The starting design was a helical minibinder of 67 residues, modelled against corrinoid adenosyltransferase with its first and third helices lying along a loop of the target.

Target sequence: MKIYTKTGDKGMTSLVGGTRVAKNSVRLEAYGGVDELNSYLGFIRSFEIDIAVKQEIIAIQNILFSVGGNLATDTTVEGIKAKLVVTEEEVIRLEQAMDKMDMELPPLTSFILPGGGSAASVCHIARTVCRRVERRILDVAEEYPVDELLIKYINRLSDYLFVLARKLAFEAGVEEVKWGSWKK

Starting sequence: SRERRREAREILFEIFMYYGDDDYEAYGEGEDEALYERGEELYYEHADSDHKAQTRWLLRYAARLLQ

Modelled complex:
Amino acid sequence: MKIYTKTGDKGMTSLVGGTRVAKNSVRLEAYGGVDELNSYLGFIRSFEIDIAVKQEIIAIQNILFSVGGNLATDTTVEGIKAKLVVTEEEVIRLEQAMDKMDMELPPLTSFILPGGGSAASVCHIARTVCRRVERRILDVAEEYPVDELLIKYINRLSDYLFVLARKLAFEAGVEEVKWGSWKK
Amino acid sequence: SRERRREAREILFEIFMYYGDDDYEAYGEGEDEALYERGEELYYEHADSDHKAQTRWLLRYAARLLQ
């Protein structure tokens, strides 16, 4: 009997072992989202931007590749363990990078609209994808153990991408567009 | 300074306006720290906002201005 049959739930689904399909869906959404995020990071570094920024992005991409593998690992299978993929040092590296960029930027004095040229705009897209990925990882964490440092890293990364988008717009010479509805 | 505090209040007012909290008008000069604390509450109440990072950065600068 095939796992999926046209005769109903019992043959197919018990079906794909219902729980098993649901579990795969939760993990698939998470690590698929990490891969999407990582692809946008690759897009950001395809622009003509500072080489130090490109190297930082590549370092982040290496970590995200490992994060994806960790999230795809079914820890309910006996003998299967998820590898530790994020250290506290990597979180600190993001924080230090944000602090350095922040010192180079004018202070933020108003809400800004996402934009600031091609690299900054892609970076803002990556930022929002990163936030969606965080939600999918938290969905996994509701059902399976997920390393707290992994979750912390993704959270910090979305903040890093905001600051990076500001830096990319600043270096492109593109003025940030302020949200101005309350001032009009 | 008074100018720095005015700038901080303008930043906090924008946060209130974005998140729909109309009570910011009840805070006068001399109540800037209370206004800031309400801004922090709004930040945590809206942790799912797409503009969480901007709100965080705005609050940090406002806090710096109030020191």

On binder helix 1, E14, I15 and Y18 gathered around target F111, while M17 rested on target W182. On helix 3, Q54, W57, L58 and Y61 followed the target loop from P107 to I112, A53 met target F162, and R60 formed a salt bridge with target D102. The backbone of the loop before helix 3 hydrogen-bonded to target R127 and R131. All structures and outcomes described here were computed, with no affinity measurements behind them.

The first candidate, I11Y/D50Q, came out behind the starting design in the prediction. Binder I11 had only grazed target T109, and the backbone of D50 had bonded to target R127. The candidate could not be placed reliably on the target, leaving it unclear whether the added ring or the lost charge mattered more.

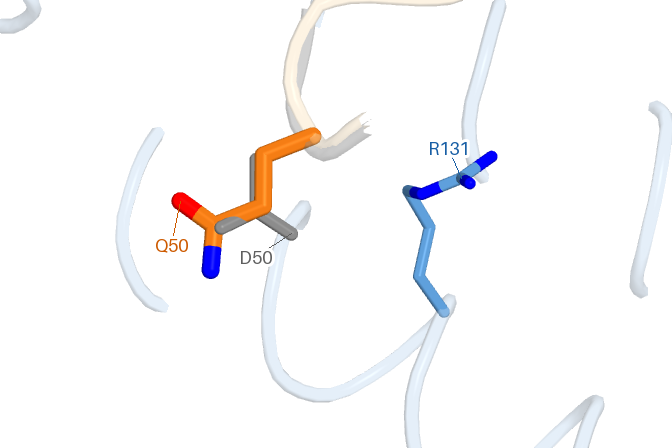
D50Q near target R131, with the old side chain in gray, the new one in orange and the target in blue. In every panel, a dashed line is a polar contact in that particular model; the description keeps to bonds found in a majority of the models.

E14L/Q54I was expected to be a weaker binder than the starting design. Binder E14 had hydrogen-bonded to target S110, and Q54 to the backbone of target I112. No dependable arrangement emerged, but neither replacement has a side chain capable of hydrogen bonding, a plausible cost against a loop with exposed polar groups.

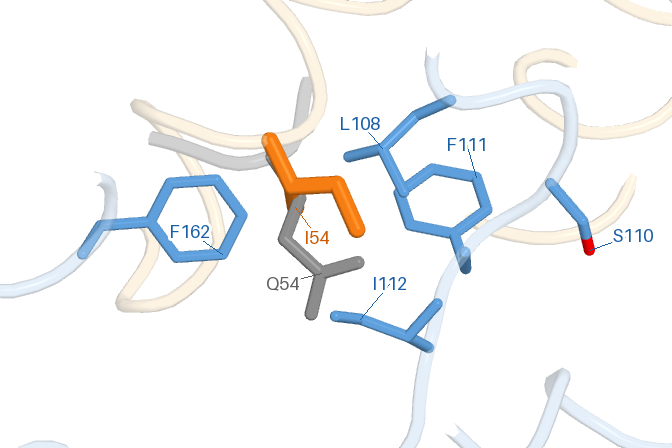
Q54I among target L108, S110, F111, I112 and F162.

M17Q was predicted to be tolerated, with about the same result, and the starting design remained the incumbent. Methionine had lain against target W182, whereas glutamine merely brushed target W179. That methionine contact apparently contributed little.

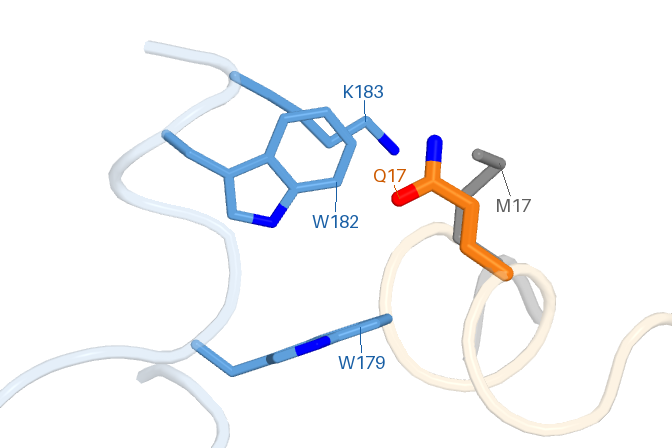
M17Q beside target W179, W182 and K183.

E14Q/M17T outperformed the starting design in silico and became the incumbent. Binder Q14 kept the bond to target S110 and added bonds to the backbone of T109 and F111. An amide can donate hydrogen bonds where a carboxylate only accepts, which may explain its fit to this loop. T17 still met target W182, and binder W57 gained a hydrogen bond to target D102. Neither change was tested alone.

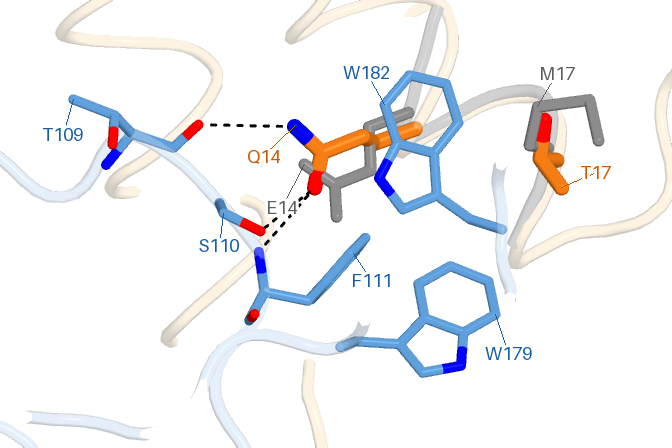
E14Q/M17T against target T109, S110, F111, W179 and W182.

A53I, on helix 3, was predicted to boost binding and was carried forward. Alanine had touched target F162, while isoleucine reached both F162 and D159, and binder W57 now also lay against target F162 and R166. Fuller packing on this target helix presumably outweighed the loss of binder I11's contact with T109 and of the backbone bonds from binder A47 and S49 to target R131.

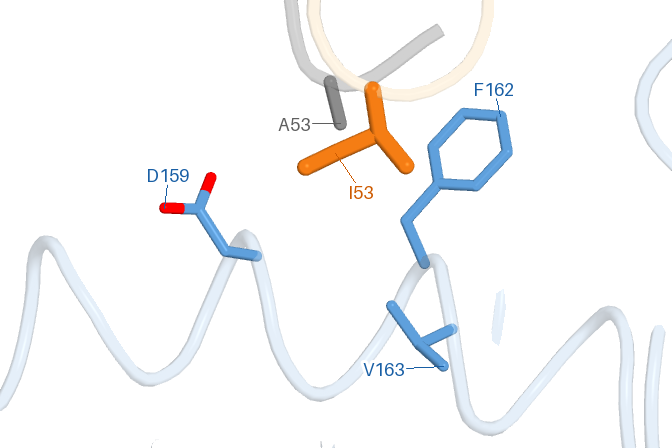
A53I facing target D159, F162 and V163.

With T55S/L58F, the candidate came out far behind the incumbent in the prediction. Binder T55 had scarcely reached target F111, but L58 had nestled against the whole stretch from L108 to F111. Crowding by the larger ring was a reasonable suspicion, although there was no trustworthy model of the complex to confirm it.

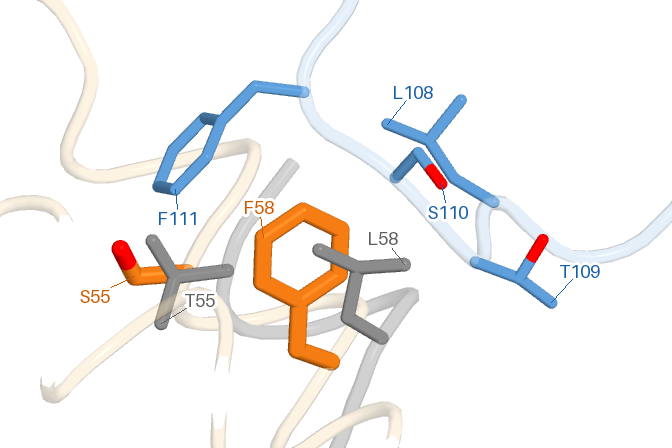
T55S/L58F along target L108, T109, S110 and F111.

Q14A/W57R was predicted to diminish binding. Alanine still touched target F111 and W182 but gave up glutamine's hydrogen bonds to the loop. R57 formed a salt bridge with target D102 and kept F162, while losing tryptophan's packing on L108, V163 and R166. Salt bridges elsewhere were largely reshuffled: binder R60 lost target D102, and binder R56 replaced K52 at target D159. Either change could have caused the decline.

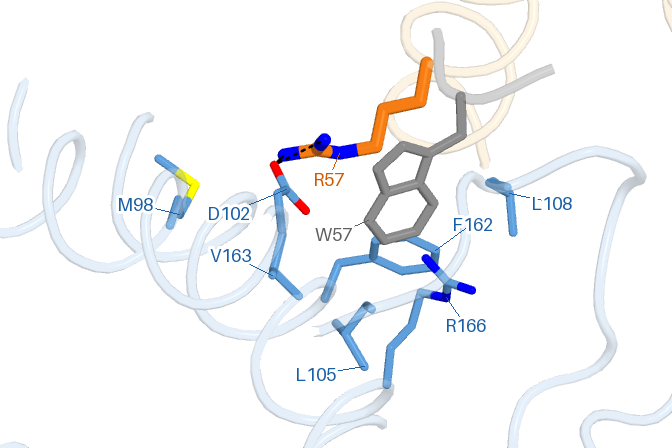
W57R amid target D102, L108, F162, V163 and R166.

The candidate F13Y/D50W/H51L/Q54W underperformed severely in silico. In the incumbent, F13 touched target W182, D50 paired with target R131, H51 made only glancing contacts, and Q54 sat among target L108, F111 and F162 while bonding to the I112 backbone. Tryptophans could have disrupted both polar attachments, but the candidate had no reliable placement from which to judge.

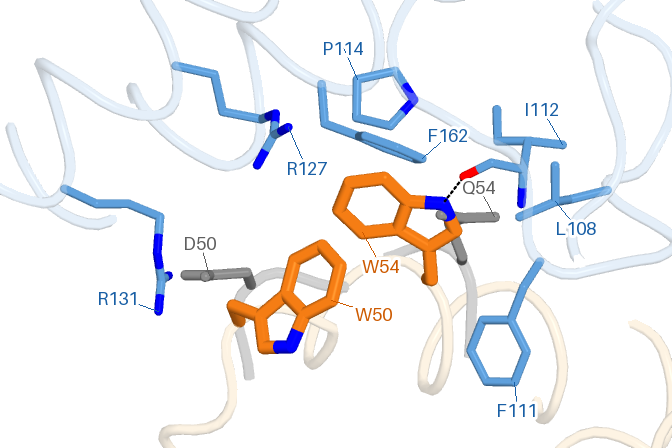
Q54W and D50W with target L108, F111, I112, R127, R131 and F162.

Q14F/I15Y/K52H/L58Y was expected to be a much weaker binder. It removed the Q14 amide that bonded to the target loop, replaced the lysine paired with target D159, and enlarged I15 and L58, both neighbors of target F111. No convincing complex was obtained, perhaps because so many rings could not fit around that loop.

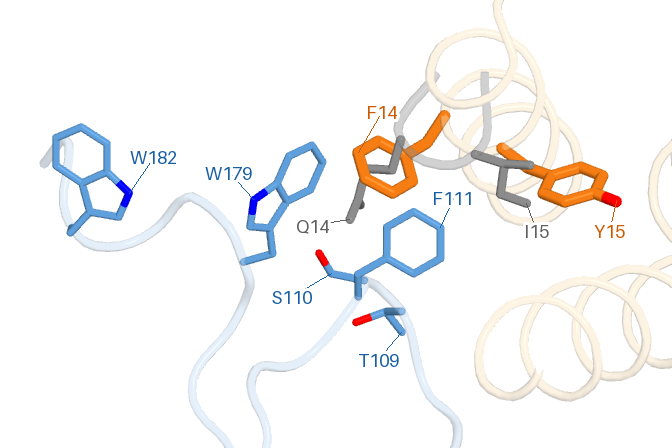
Q14F and I15Y near target T109, S110, F111, W179 and W182.

T17V/Y61E came out ahead in the prediction and became the new incumbent. Valine, similar in shape to threonine but nonpolar, kept the contacts with target W179 and W182 and may have suited their rings better. E61 retained target P107 but lost tyrosine's contact with T109, which binder I11 now touched again. Binder E10 also gained a salt bridge with target K183. The benefit could not be assigned to one change.

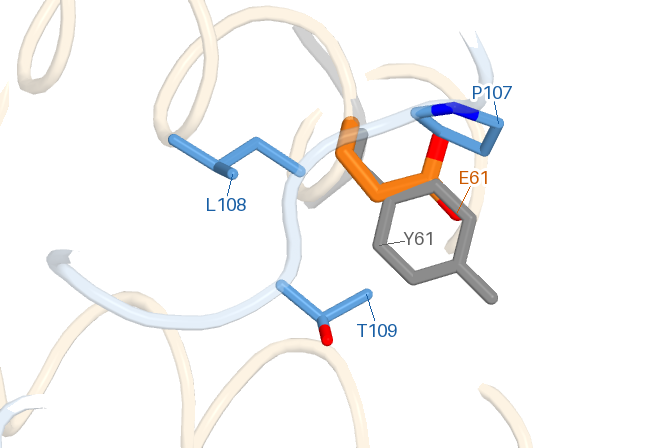
Y61E beside target P107, L108 and T109.

Y18V/D23S/K52A/W57M was predicted to be advantageous, and all four changes were kept. V18 preserved contact with target F111 and W179, while position 23 had no lasting contact before or after. K52A removed a positive charge close to target R131, at the price of a salt bridge with D159. M57 held target L108 and F162 but relinquished D102, V163 and R166, and the bridge from binder E10 disappeared. Relief of repulsion may have helped, since the contacts otherwise offered little explanation.

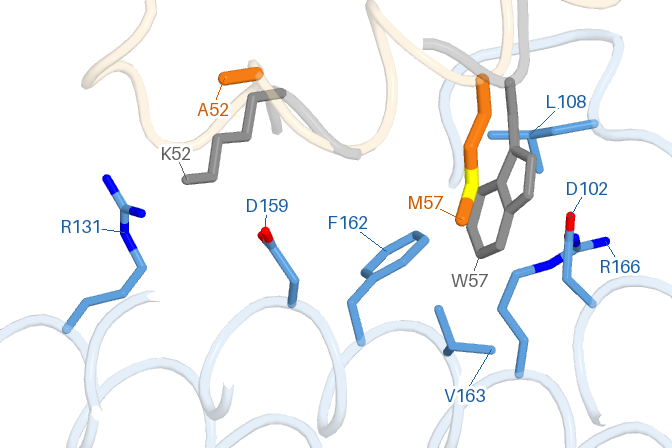
W57M and K52A with target D102, L108, R131, D159 and F162.

F13I came out about level with the incumbent in the prediction and was not adopted. Isoleucine leaned on target W182 as phenylalanine had, suggesting that this contact did not require an aromatic ring.

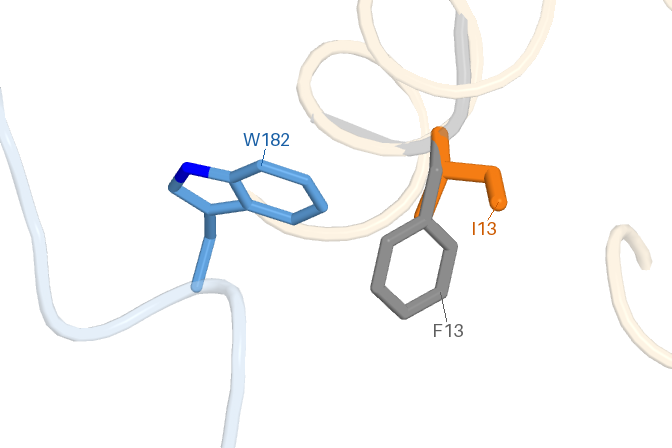
F13I against target W182.

I53A/E61Y, which restored two starting residues, underperformed in silico. Alanine lost target F162 and hardly reached D159. Tyrosine regained target T109, while binder I11 lost it. The result agreed with the earlier gain from isoleucine alone, though the tyrosine may have contributed too.

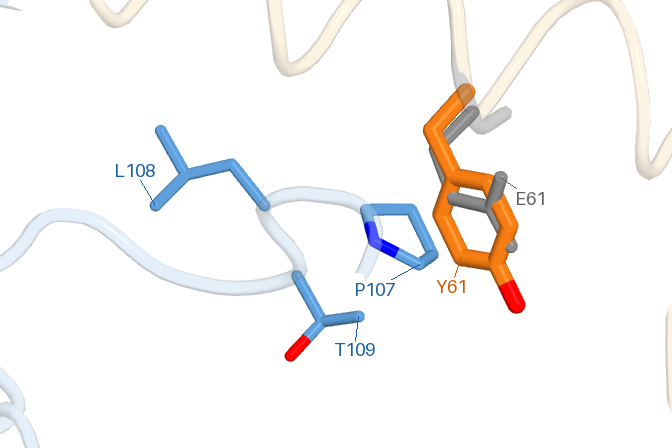
E61Y alongside target P107, L108 and T109.

For F13Y, predicted binding was essentially unchanged, and the incumbent stayed. The ring still rested on target W182, and the added hydroxyl found no evident partner.

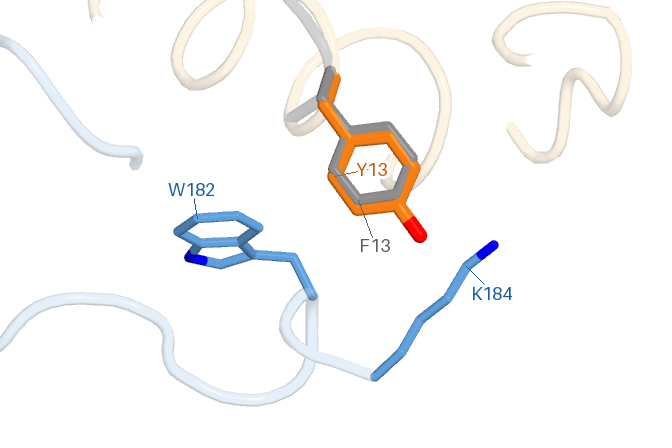
F13Y near target W182 and K184.

R56K/L58V was predicted to be damaging. Lysine kept the positive charge but did not sustain arginine's salt bridge with target D159. Valine retained target L108, S110 and F111 but lost T109. Both replacements were shorter, so insufficient reach at either site could account for the outcome.

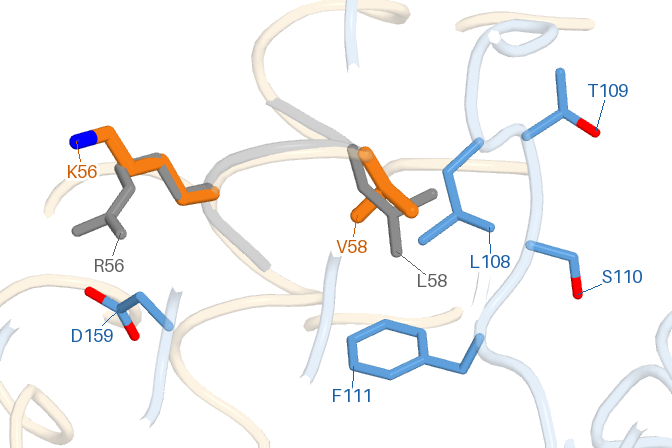
R56K/L58V with target L108, T109, S110, F111 and D159.

V18A/R60F came out behind the incumbent in the prediction. Alanine still touched target F111 and W179, albeit with less surface to offer. F60 made no persistent contact in place of arginine's salt bridge with target D102. That bridge was the more visible loss, although its effect was not isolated.

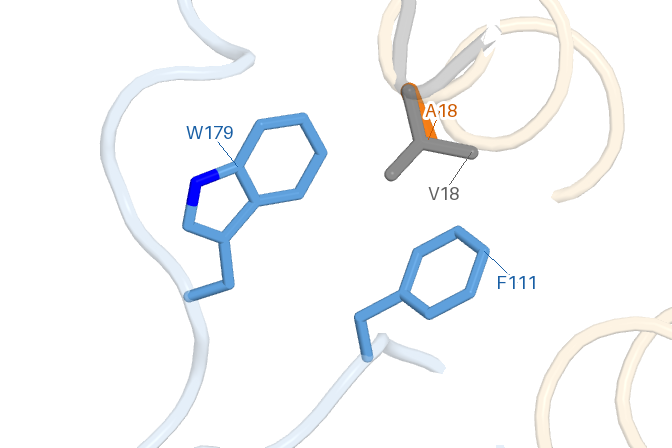
V18A facing target F111 and W179.

L58F on its own was expected to be a far weaker binder. Phenylalanine touched the same target residues as leucine, L108 through F111, yet binder Q14 lost its bond to S110 and binder I15 lost contact with F111, which binder H51 now met. The ring seemingly disturbed the seating of helix 1 on the loop. This change could therefore have sufficed to explain the result of T55S/L58F.

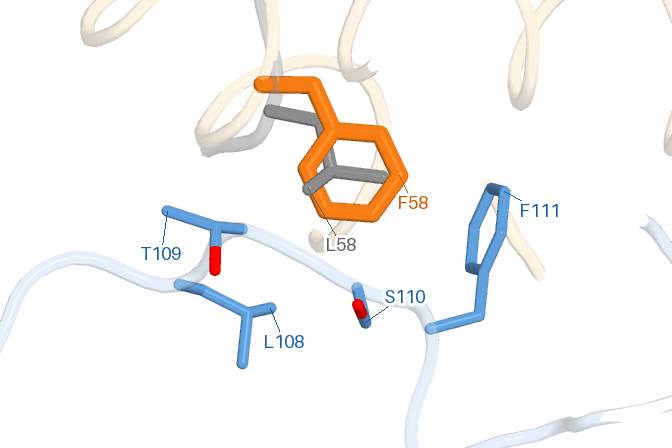
L58F against target L108, T109, S110 and F111.

The best design overall was the incumbent established by Y18V/D23S/K52A/W57M. It differed from the start by E14Q/M17V/Y18V/D23S/K52A/A53I/W57M/Y61E and was expected to be a far stronger binder, with a confidently modelled interface.

Final sequence: SRERRREAREILFQIFVVYGDDSYEAYGEGEDEALYERGEELYYEHADSDHAIQTRMLLREAARLLQ

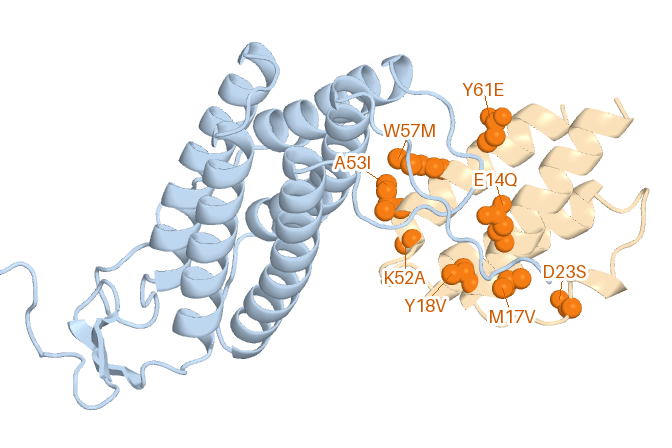
The final complex, with the target in pale blue, the binder in pale orange and side chains that differ from the start as orange spheres.

Against this target, the predictions favored a binder that held the P107 to I112 loop with both hydrogen bonds and closely fitted aliphatic groups. Glutamines at binder positions 14 and 54 bonded to the loop's backbone, while I15 and L58 packed against target F111. Leucine appeared to be the fitting size at 58, since phenylalanine alone was very costly and candidates carrying tyrosine or valine also fell behind.

Around that center, the predictions favored isoleucine over alanine at 53, against target F162, and accommodated methionine at 57 and valines at 17 and 18, the latter pair beside the target's tryptophans. Position 13 accepted phenylalanine, isoleucine or tyrosine. Binder D50, R56 and R60 supplied charges complementary to target R131, D159 and D102, and candidates that replaced them fared worse, though always with other changes present. The predictions argued against aromatic bulk at 58, against nonpolar replacements at 14 and 54 in the combinations tried, and, more tentatively, against a positive charge at 52 beside target R131.